A binder for this site on a metal-binding protein from Nitrospinaceae faced a problem of mixed chemistry: it had to cover nonpolar side chains while leaving the charges among them paired or in water. The target offered Ile36 and Pro37 on a strand, and Val38, Leu78 and Leu79 on helices, interspersed with Lys34, His39, Glu40, Arg82 and Arg83.

Target sequence: MISETANVKHLPTERVSSSQMIQEAEALGSARAKVIPVHEITLGHWVRLRCQFGCSFFNQRHTCPTFTPTSDEMGDILLSYRRAMMVEASNSADVHALVLCLESRLREKGFFKAFGMGALPCDLCEVCTIESNCKYPDRARPTLQACGIDVSQTLLNIGWDFAVKFQPCTEGHTIGMVLLD

Starting minibinder, 67 residues: MFRLRASYFVRANGRRYKVSFWDDGWYYVYDLDDDDFVYFDEFPPGMSYEEMLREYFGDDIEIELLR

Here is the predicted structure of the unmutated complex.
């Protein structure tokens, strides 16, 4: 027996349901998507070590350290949010394009703080202009790892059994996130 | 960072749930049978956690504090 209204005297304030957001993500190329509380996002200072001493893009892209929020700064950012949408791109889908499109559509629906984060270093430019401002700030998005997010632990927290076979820079390369509200 | 205040296992209407209460005044309900987060809300002032669980799930439930 499921009696949502009989035993619960309150309903969520409706803006866009989790089901609607998940359906949109799947239509855009997600293999799966889940709306999660930001409390399930794990941050770790150790994540920086993989970027700094395990990736050639460190300090070479605006979407990588040291141009991105530290894990402490990301922790402060997350205090401004309640929910995030996690997405796993299908084999043929571009995670960057997926989170950007979702971000834009969610902003149009009133999620004015919506912000997408991707999986791989930016490739919008042939050579990143790290000595000046980013040429495409509206389209460039940081990677989850570059923001100090422990992607593997976050996936475990939300019930996504994800094999940790990848190097830190490529960890969760099919995984994106859109901060919601 | 957010700090977990309490976490409960709840059996209600033949289904299993985990409910987490946080220091920012929020709680959420995780459906253990569907492996999904099904509810997010601010914790009402003046209500104990057990009162909130009975408000959400009804009175005929099994509640176990996990931490």
């Amino acid at each position: 027996m499921i009696s949502e209204t009989a035993n619960v005297k309150h309903l969520p304030t409706e803006r866009v349901s989790s089901s609607q957001m998940i359906q949109e993500a799947e239509a855009l190329g997600s293999a799966r998507a889940k709306v999660i509380p930001v409390h399930e996002i794990t941050l770790g200072h150790w994540v920086r070590l993989r970027c700094q001493f395990g990736c050639s893009f460190f300090n070479q892209r605006h979407t990588c350290p040291t141009f991105t929020p530290t894990s402490d700064e990301m922790g402060d950012i997350l205090l401004s949010y309640r929910r995030a949408m996690m997405v796993e791109a299908s084999n043929s889908a571009d995670v960057h394009a997926l989170v950007l499109c979702l971000e834009s559509r969610l902003r149009e629906k009133g999620f004015f703080k919506a912000f997408g984060m991707g999986a791989l270093p930016c490739d919008l430019c042939e050579v990143c202009t790290i000595e000046s401002n980013c040429k495409y700030p509206d389209r460039a998005r940081p990677t989850l790892q570059a923001c100090g997010i422990d992607v593997s632990q976050t996936l475990l927290n939300i019930g996504w059994d994800f094999a940790v076979k990848f190097q830190p820079c490529t960890e969760g390369h099919t995984i994106g996130m859109v901060l919601l509200d | 960072m957010f700090r977990l205040r309490a976490s409960y296992f709840v059996r209600a209407n033949g289904r299993r749930y985990k409910v987490s209460f946080w220091d920012d005044g929020w709680y959420y309900v995780y459906d253990l049978d569907d492996d999904d987060f099904v509810y997010f809300d601010e914790f009402p002032p003046g209500m104990s956690y057990e009162e909130m669980l009975r408000e959400y799930f009804g009175d005929d439930i099994e509640i176990e504090l996990l931490r």

Every structure and binding outcome here came from computation, and none from measurement. At the start, the binder's loop residue Phe2 lay against target Val38, His39, Leu78 and Leu79, while its second, third and fourth strands supplied mostly aromatic contacts. Each design added mutations to the best design so far and was compared with it.

With Y28L+F40I, predicted affinity fell sharply. Binder Tyr28, on the third strand, had covered target Pro37 and His39 and hydrogen-bonded to Glu40. Binder Phe40, on the fourth, had rested against target Ile36, Pro37 and Arg83. The replacements kept nonpolar character but gave up both rings and the hydroxyl. No reliable pose emerged, leaving their contacts unknown.

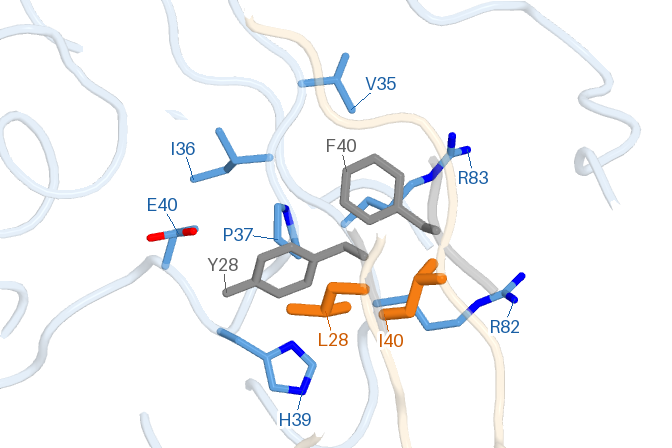
Y28L+F40I near target Pro37, His39, Glu40 and Arg83, with old side chains gray, new ones orange and target residues blue. The close-ups each come from a single predicted structure, whose polar contacts are dashed; a bond that most other predictions lack is treated as absent in the text.

Predicted binding after N13Y+Y28R was far worse than that of the starting design. Binder Asn13, in a loop, had only grazed target Met1. Arginine at binder position 28 might in principle have paired with target Glu40, but the complex could not be placed with confidence. A nearby opposite charge was no guarantee of a salt bridge.

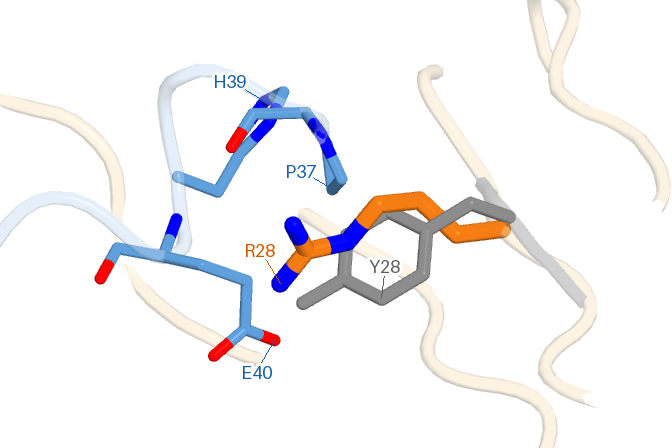
Y28R, laid onto the earlier pose, beside target Pro37, His39 and Glu40.

Modelled binding by the Y39F+F57Q variant trailed that of the starting design. Binder Tyr39, on the fourth strand, had leaned on target Pro12 and lost only its hydroxyl. Binder Phe57 had no lasting target contact, so making this helix residue polar may have disturbed the binder's own packing. The pose was uncertain.

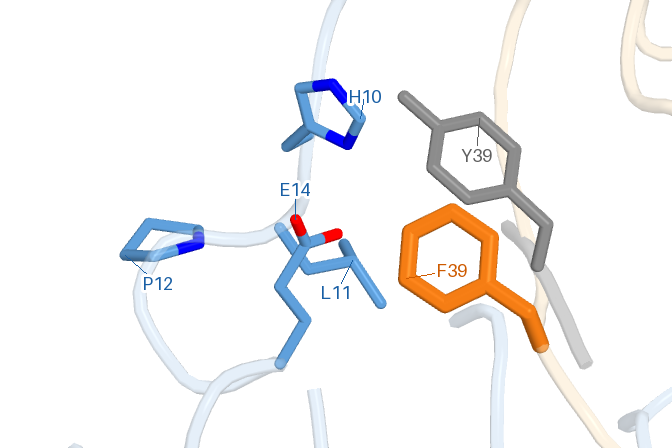
Y39F near target His10, Leu11 and Pro12.

Next came N13L+Y30I+D35E+Y39L, which was expected to bind more weakly than the starting design. Binder Asn13 and Tyr30 had been marginal to the interface, while Tyr39 had touched target Pro12. Binder Asp35 had made a backbone hydrogen bond with target Lys34, which glutamate could in principle retain. Without a dependable pose, no single cause could be identified.

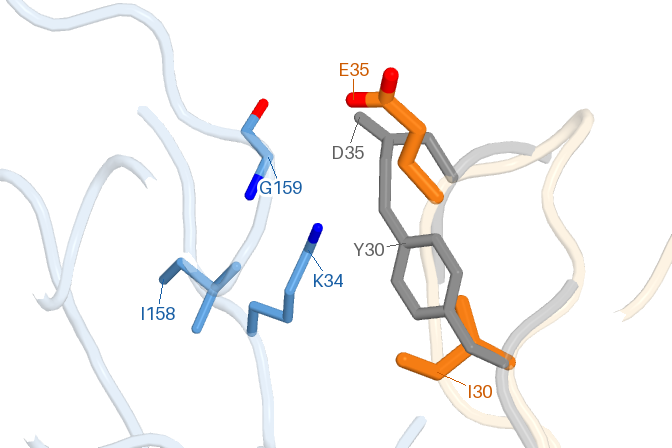
D35E+Y30I, laid onto the earlier pose, near target Lys34, Ile158 and Gly159.

For D24S+Y39L, computed affinity dropped steeply. The binder's loop residue Asp24 had hydrogen-bonded to target His39. Serine is shorter and uncharged and may have failed to reach, although the binder's Tyr39 ring was also removed from target Pro12. The model found no convincing arrangement.

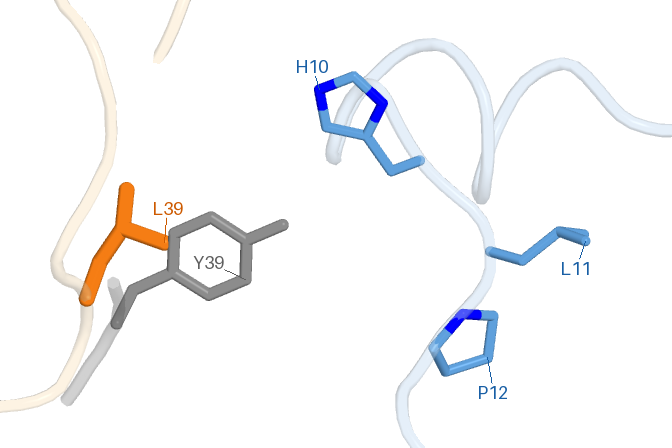
Y39L near target His10, Leu11 and Pro12.

Binding after Y28D+D35E+F40V was predicted to be much worse than at the start, with no settled pose. Aspartate at binder position 28 would have brought a negative charge toward target Glu40, a plausible source of repulsion. Meanwhile, binder residue 40 shrank beside target Ile36 and Pro37, and residue 35 lengthened near target Lys34.

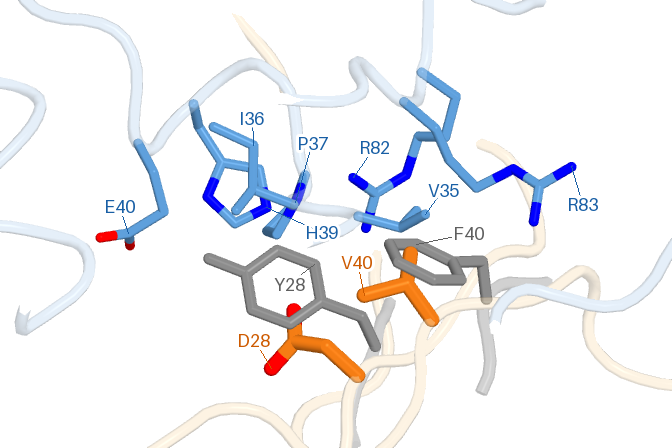
F40V+Y28D near target Ile36, Pro37, Glu40 and Arg83.

Predicted binding by the W26M+Y28T variant surpassed that of the starting design. Binder Trp26 had lain against target Arg82, whereas the flexible Met26 reached target His39. Binder Thr28 kept only the contact with target Pro37, so the tyrosine's hydrogen bond to Glu40 proved dispensable here. Threonine is small and suits strands, and may have fitted where leucine, arginine and aspartate had not, perhaps with help from Met26. Both mutations were carried forward.

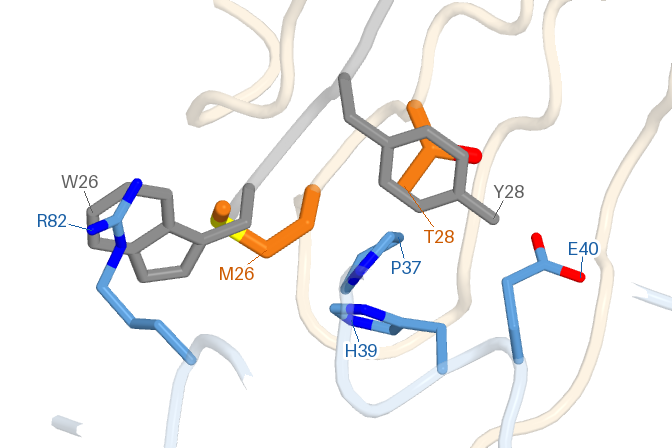
Y28T+W26M beside target Pro37, His39, Glu40 and Arg82.

Set against this new best design, M26F+F37L was modelled as the weaker binder. A rigid ring replaced the binder's methionine at target His39. Binder Phe37, on the fourth strand, had spanned target Lys34, Ile36, Pro37, Glu40 and Ile158, and leucine offered less surface. Either change could have accounted for the ill-defined pose.

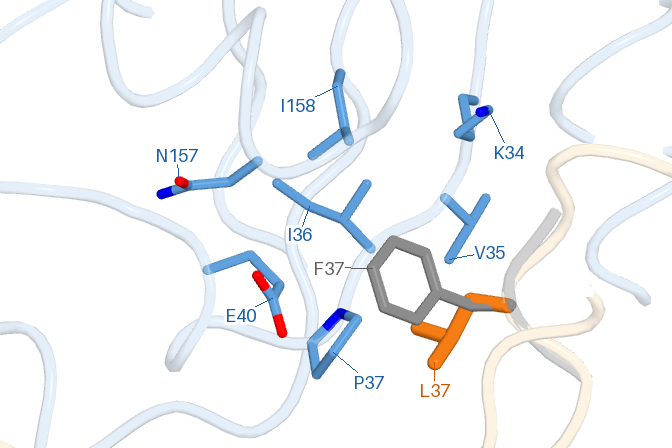
F37L, laid onto the earlier pose, near target Lys34, Ile36, Pro37 and Ile158.

With K18H+F37L, predicted affinity went far down, and no trustworthy pose was found. Binder Lys18, on the second strand, had no persistent target contact. Suspicion therefore fell on losing the broad contact of binder Phe37 in this setting, though an indirect effect of the new histidine remained possible.

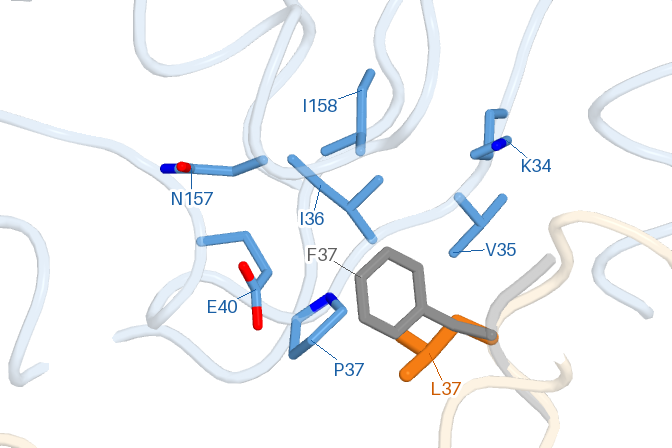
F37L, overlaid on the earlier pose, with target Lys34, Ile36, Pro37 and Glu40.

Computed binding after F2W+F37L+F40V was worse than that of the best design so far. Binder Trp2 touched the same target residues as phenylalanine had, but the pose shifted. Binder Leu37 settled on target Val35, Ile36, Pro37 and Arg83, with a backbone hydrogen bond to Ser18. Binder Val40 left target Pro37 and Arg83 for Arg82, where it also made a backbone hydrogen bond. Binder Tyr30 and Asp36 gained contacts, while Asp35 lost its bond to target Lys34. The new contacts apparently did not repay the cost.

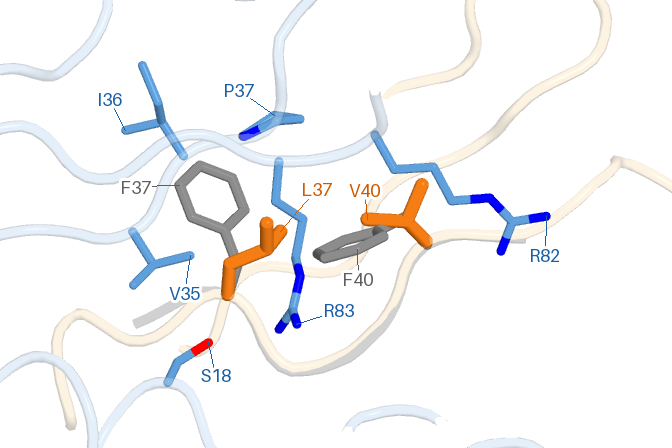
F37L+F40V, with the old binder laid onto the new pose, near target Ser18, Pro37, Arg82 and Arg83.

Predicted binding by the T28E+D36N+F37L variant fell far behind that of the best design so far, and its pose was unresolved. Binder Asp36 had only brushed target Lys34. Besides removing the binder's Phe37 ring, this design put an acid at position 28, by target Pro37 and Glu40. As with aspartate earlier, repulsion was a reasonable but unproven explanation.

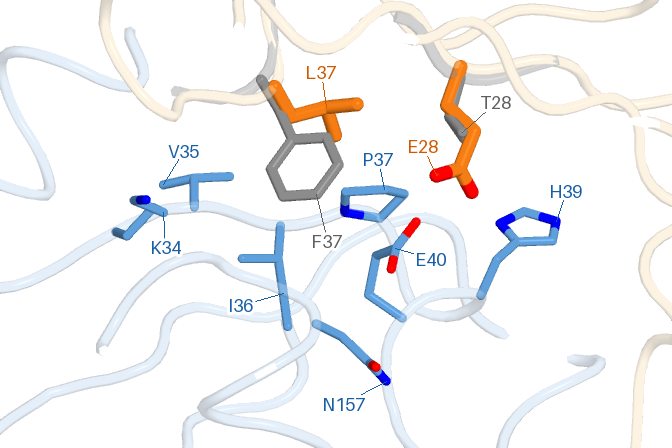
F37L+T28E, laid onto the earlier pose, near target Ile36, Pro37 and Glu40.

Then S20K+F37L+F40V+E55A was compared with the best design so far, and was predicted to bind more tightly. Binder Ser20 had lacked a stable contact, but the long, positive Lys20 formed a salt bridge with target Glu40. The pose shifted, again putting binder Leu37 on target Val35, Ile36, Pro37 and Arg83, and giving binder Val40 a backbone hydrogen bond to target Arg82. Binder Trp22, Met26 and Tyr30 gained contacts with target Glu40, Arg82 and Pro37, respectively. Binder Asp35 lost its backbone bond, and Ala55 stayed off the interface.

F37L+F40V had lost alongside F2W, so its value depended on context. The salt bridge may have secured the shifted pose, though S20K was never tested alone. All four mutations were kept.

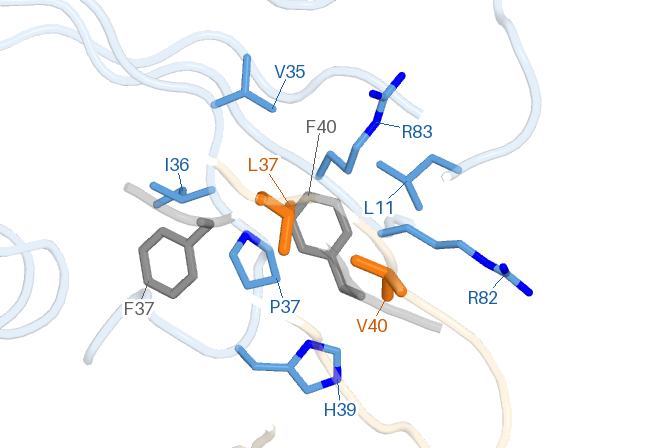
F37L+F40V beside target Val35, Ile36, Pro37, Arg82 and Arg83.

For N13Y+Y30K, modelled affinity declined steeply. Binder Asn13 was still peripheral, skimming target Asn7, but binder Tyr30 now covered target Pro37 and hydrogen-bonded to Glu40. Lysine offered a complementary charge but no flat ring for the proline, which may explain why no clear pose survived.

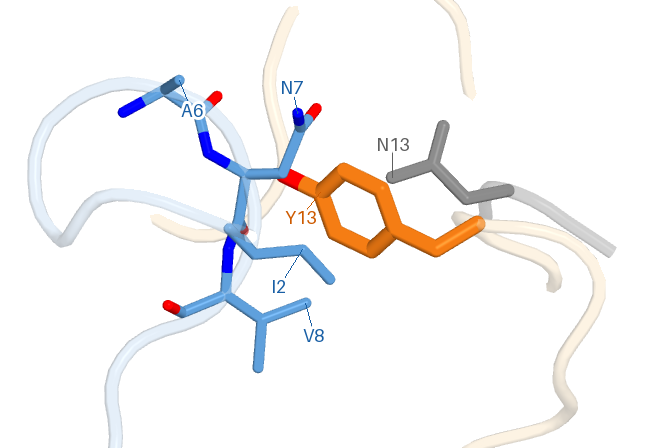
N13Y, laid onto the earlier pose, near target Ala6, Asn7 and Val8.

Predicted binding after F9L+D36E+L65R was better than that of the best design so far. None of these binder strand positions held a steady target contact before or after, so the contacts did not explain the gain. All three mutations were retained.

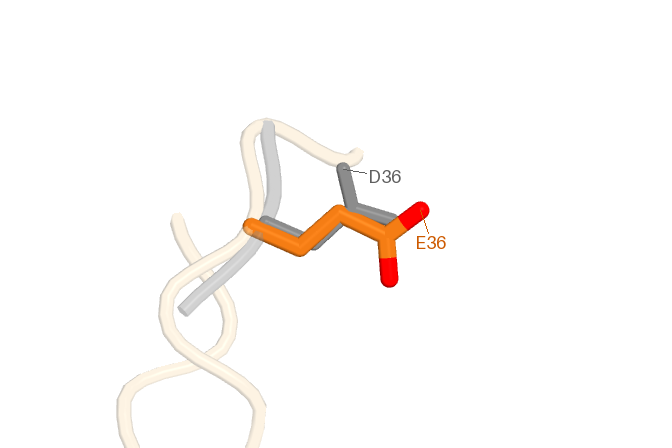
D36E, with no target residue close enough to be drawn.

Computed binding by the D33E+Y39S variant exceeded that of the best design so far. Binder loop position 33 remained away from the target. Binder Tyr39 had by now been resting on target His10, and serine gave up that contact. The pose shifted, and binder Val40 gained contact with target Pro37. Unlike phenylalanine or leucine in earlier backgrounds, the small polar residue may have let the strand settle closer. Both mutations were carried forward.

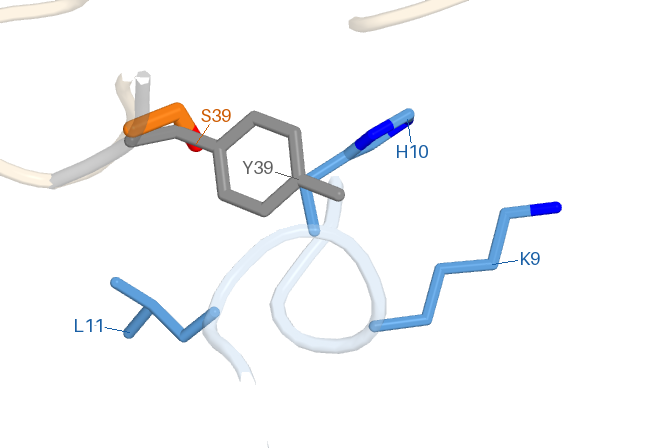
Y39S near target Lys9, His10 and Leu11.

Measured against that design, W22K+S39G+E42D+Y56H was expected to bind far more weakly, and it had no credible pose. Binder Trp22, on the second strand, had covered target His39 and Glu40, a broad surface that lysine could hardly replace. Glycine may also have loosened the fourth strand. Binder Glu42 had scarcely reached target Arg82, and Tyr56 had no regular contact.

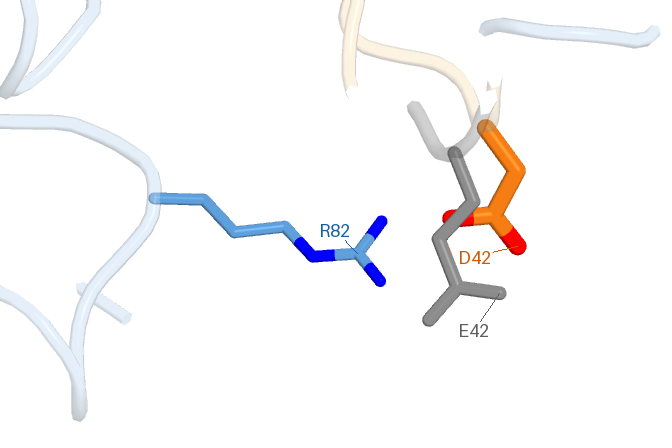
E42D, laid onto the earlier pose, near target Arg82.

With F2H+K20N+Y27T+L37V, predicted affinity fell a long way. Binder His2 kept target His39 but lost Val38, Leu78 and Leu79, consistent with a polar ring suiting that patch poorly. Binder Asn20 lost the salt bridge to target Glu40, and the shorter Val37 no longer reached target Arg83. Binder position 27 stayed out of contact. As the pose moved, binder Glu36 met target Ser18, but binder Met1, Trp22 and Met26 each lost a contact.

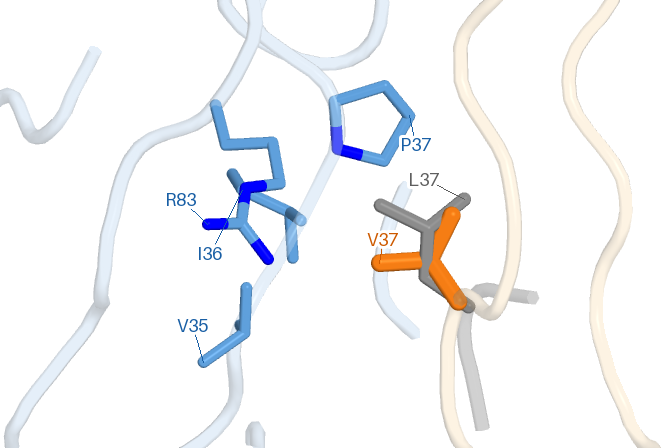
L37V beside target Val35, Ile36, Pro37 and Arg83.

Modelled binding after F2N+W22L+D35Q+Y56N was far worse than that of the best design so far. The binder lost its Phe2 ring from the leucine patch and its Trp22 ring from target His39 and Glu40. Neutral glutamine also could not keep the salt bridge that binder Asp35 now made with target Lys34. Binder Tyr56 had been outside the interface. No firm pose remained to separate these effects.

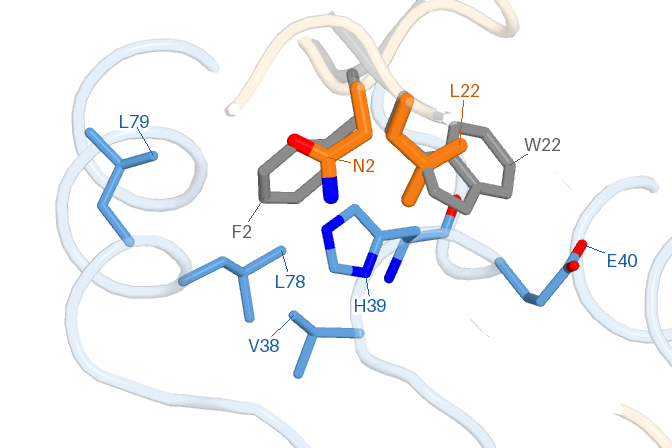
F2N+W22L, laid onto the earlier pose, near target Val38, His39, Glu40, Leu78 and Leu79.

The best design overall was the one completed by D33E+Y39S. It had a confidently modelled interface and was predicted to bind far better than the start.

Final sequence: MFRLRASYLVRANGRRYKVKFWDDGMYTVYDLEDDELVSVDEFPPGMSYEEMLRAYFGDDIEIERLR

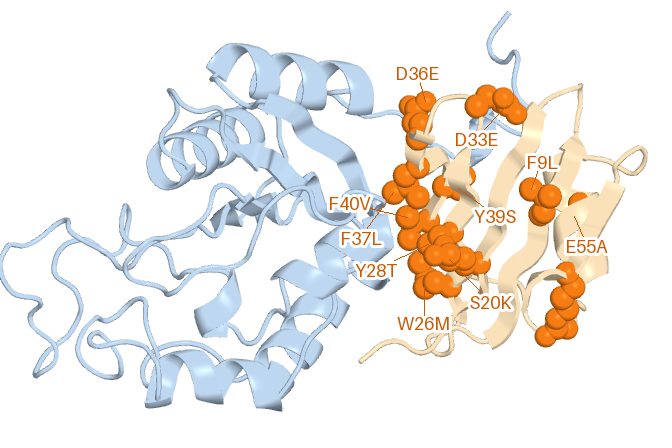
The final complex, with the target pale blue, the binder pale orange and side chains that differ from the start as orange spheres.

Because mutations always came in groups, the lessons were inferences. The predictions favored a nonpolar ring, binder Phe2, on target Val38, Leu78 and Leu79, with binder Trp22, Asp24 and Met26 gathered around target His39. Around target Pro37 they favored a small Thr28, an aromatic Tyr30, and the aliphatic Leu37 and Val40, that last pair only in a supportive background. A small polar serine suited binder position 39. The target's charges were paired: Glu40 with binder Lys20, Lys34 with binder Asp35, and Arg82 with binder Asp41.

The predictions argued against polar residues at binder position 2, charges at 28, and losing the ring at 22 or 30. They favored close nonpolar cover of the target's proline and leucines, with complementary charges around it.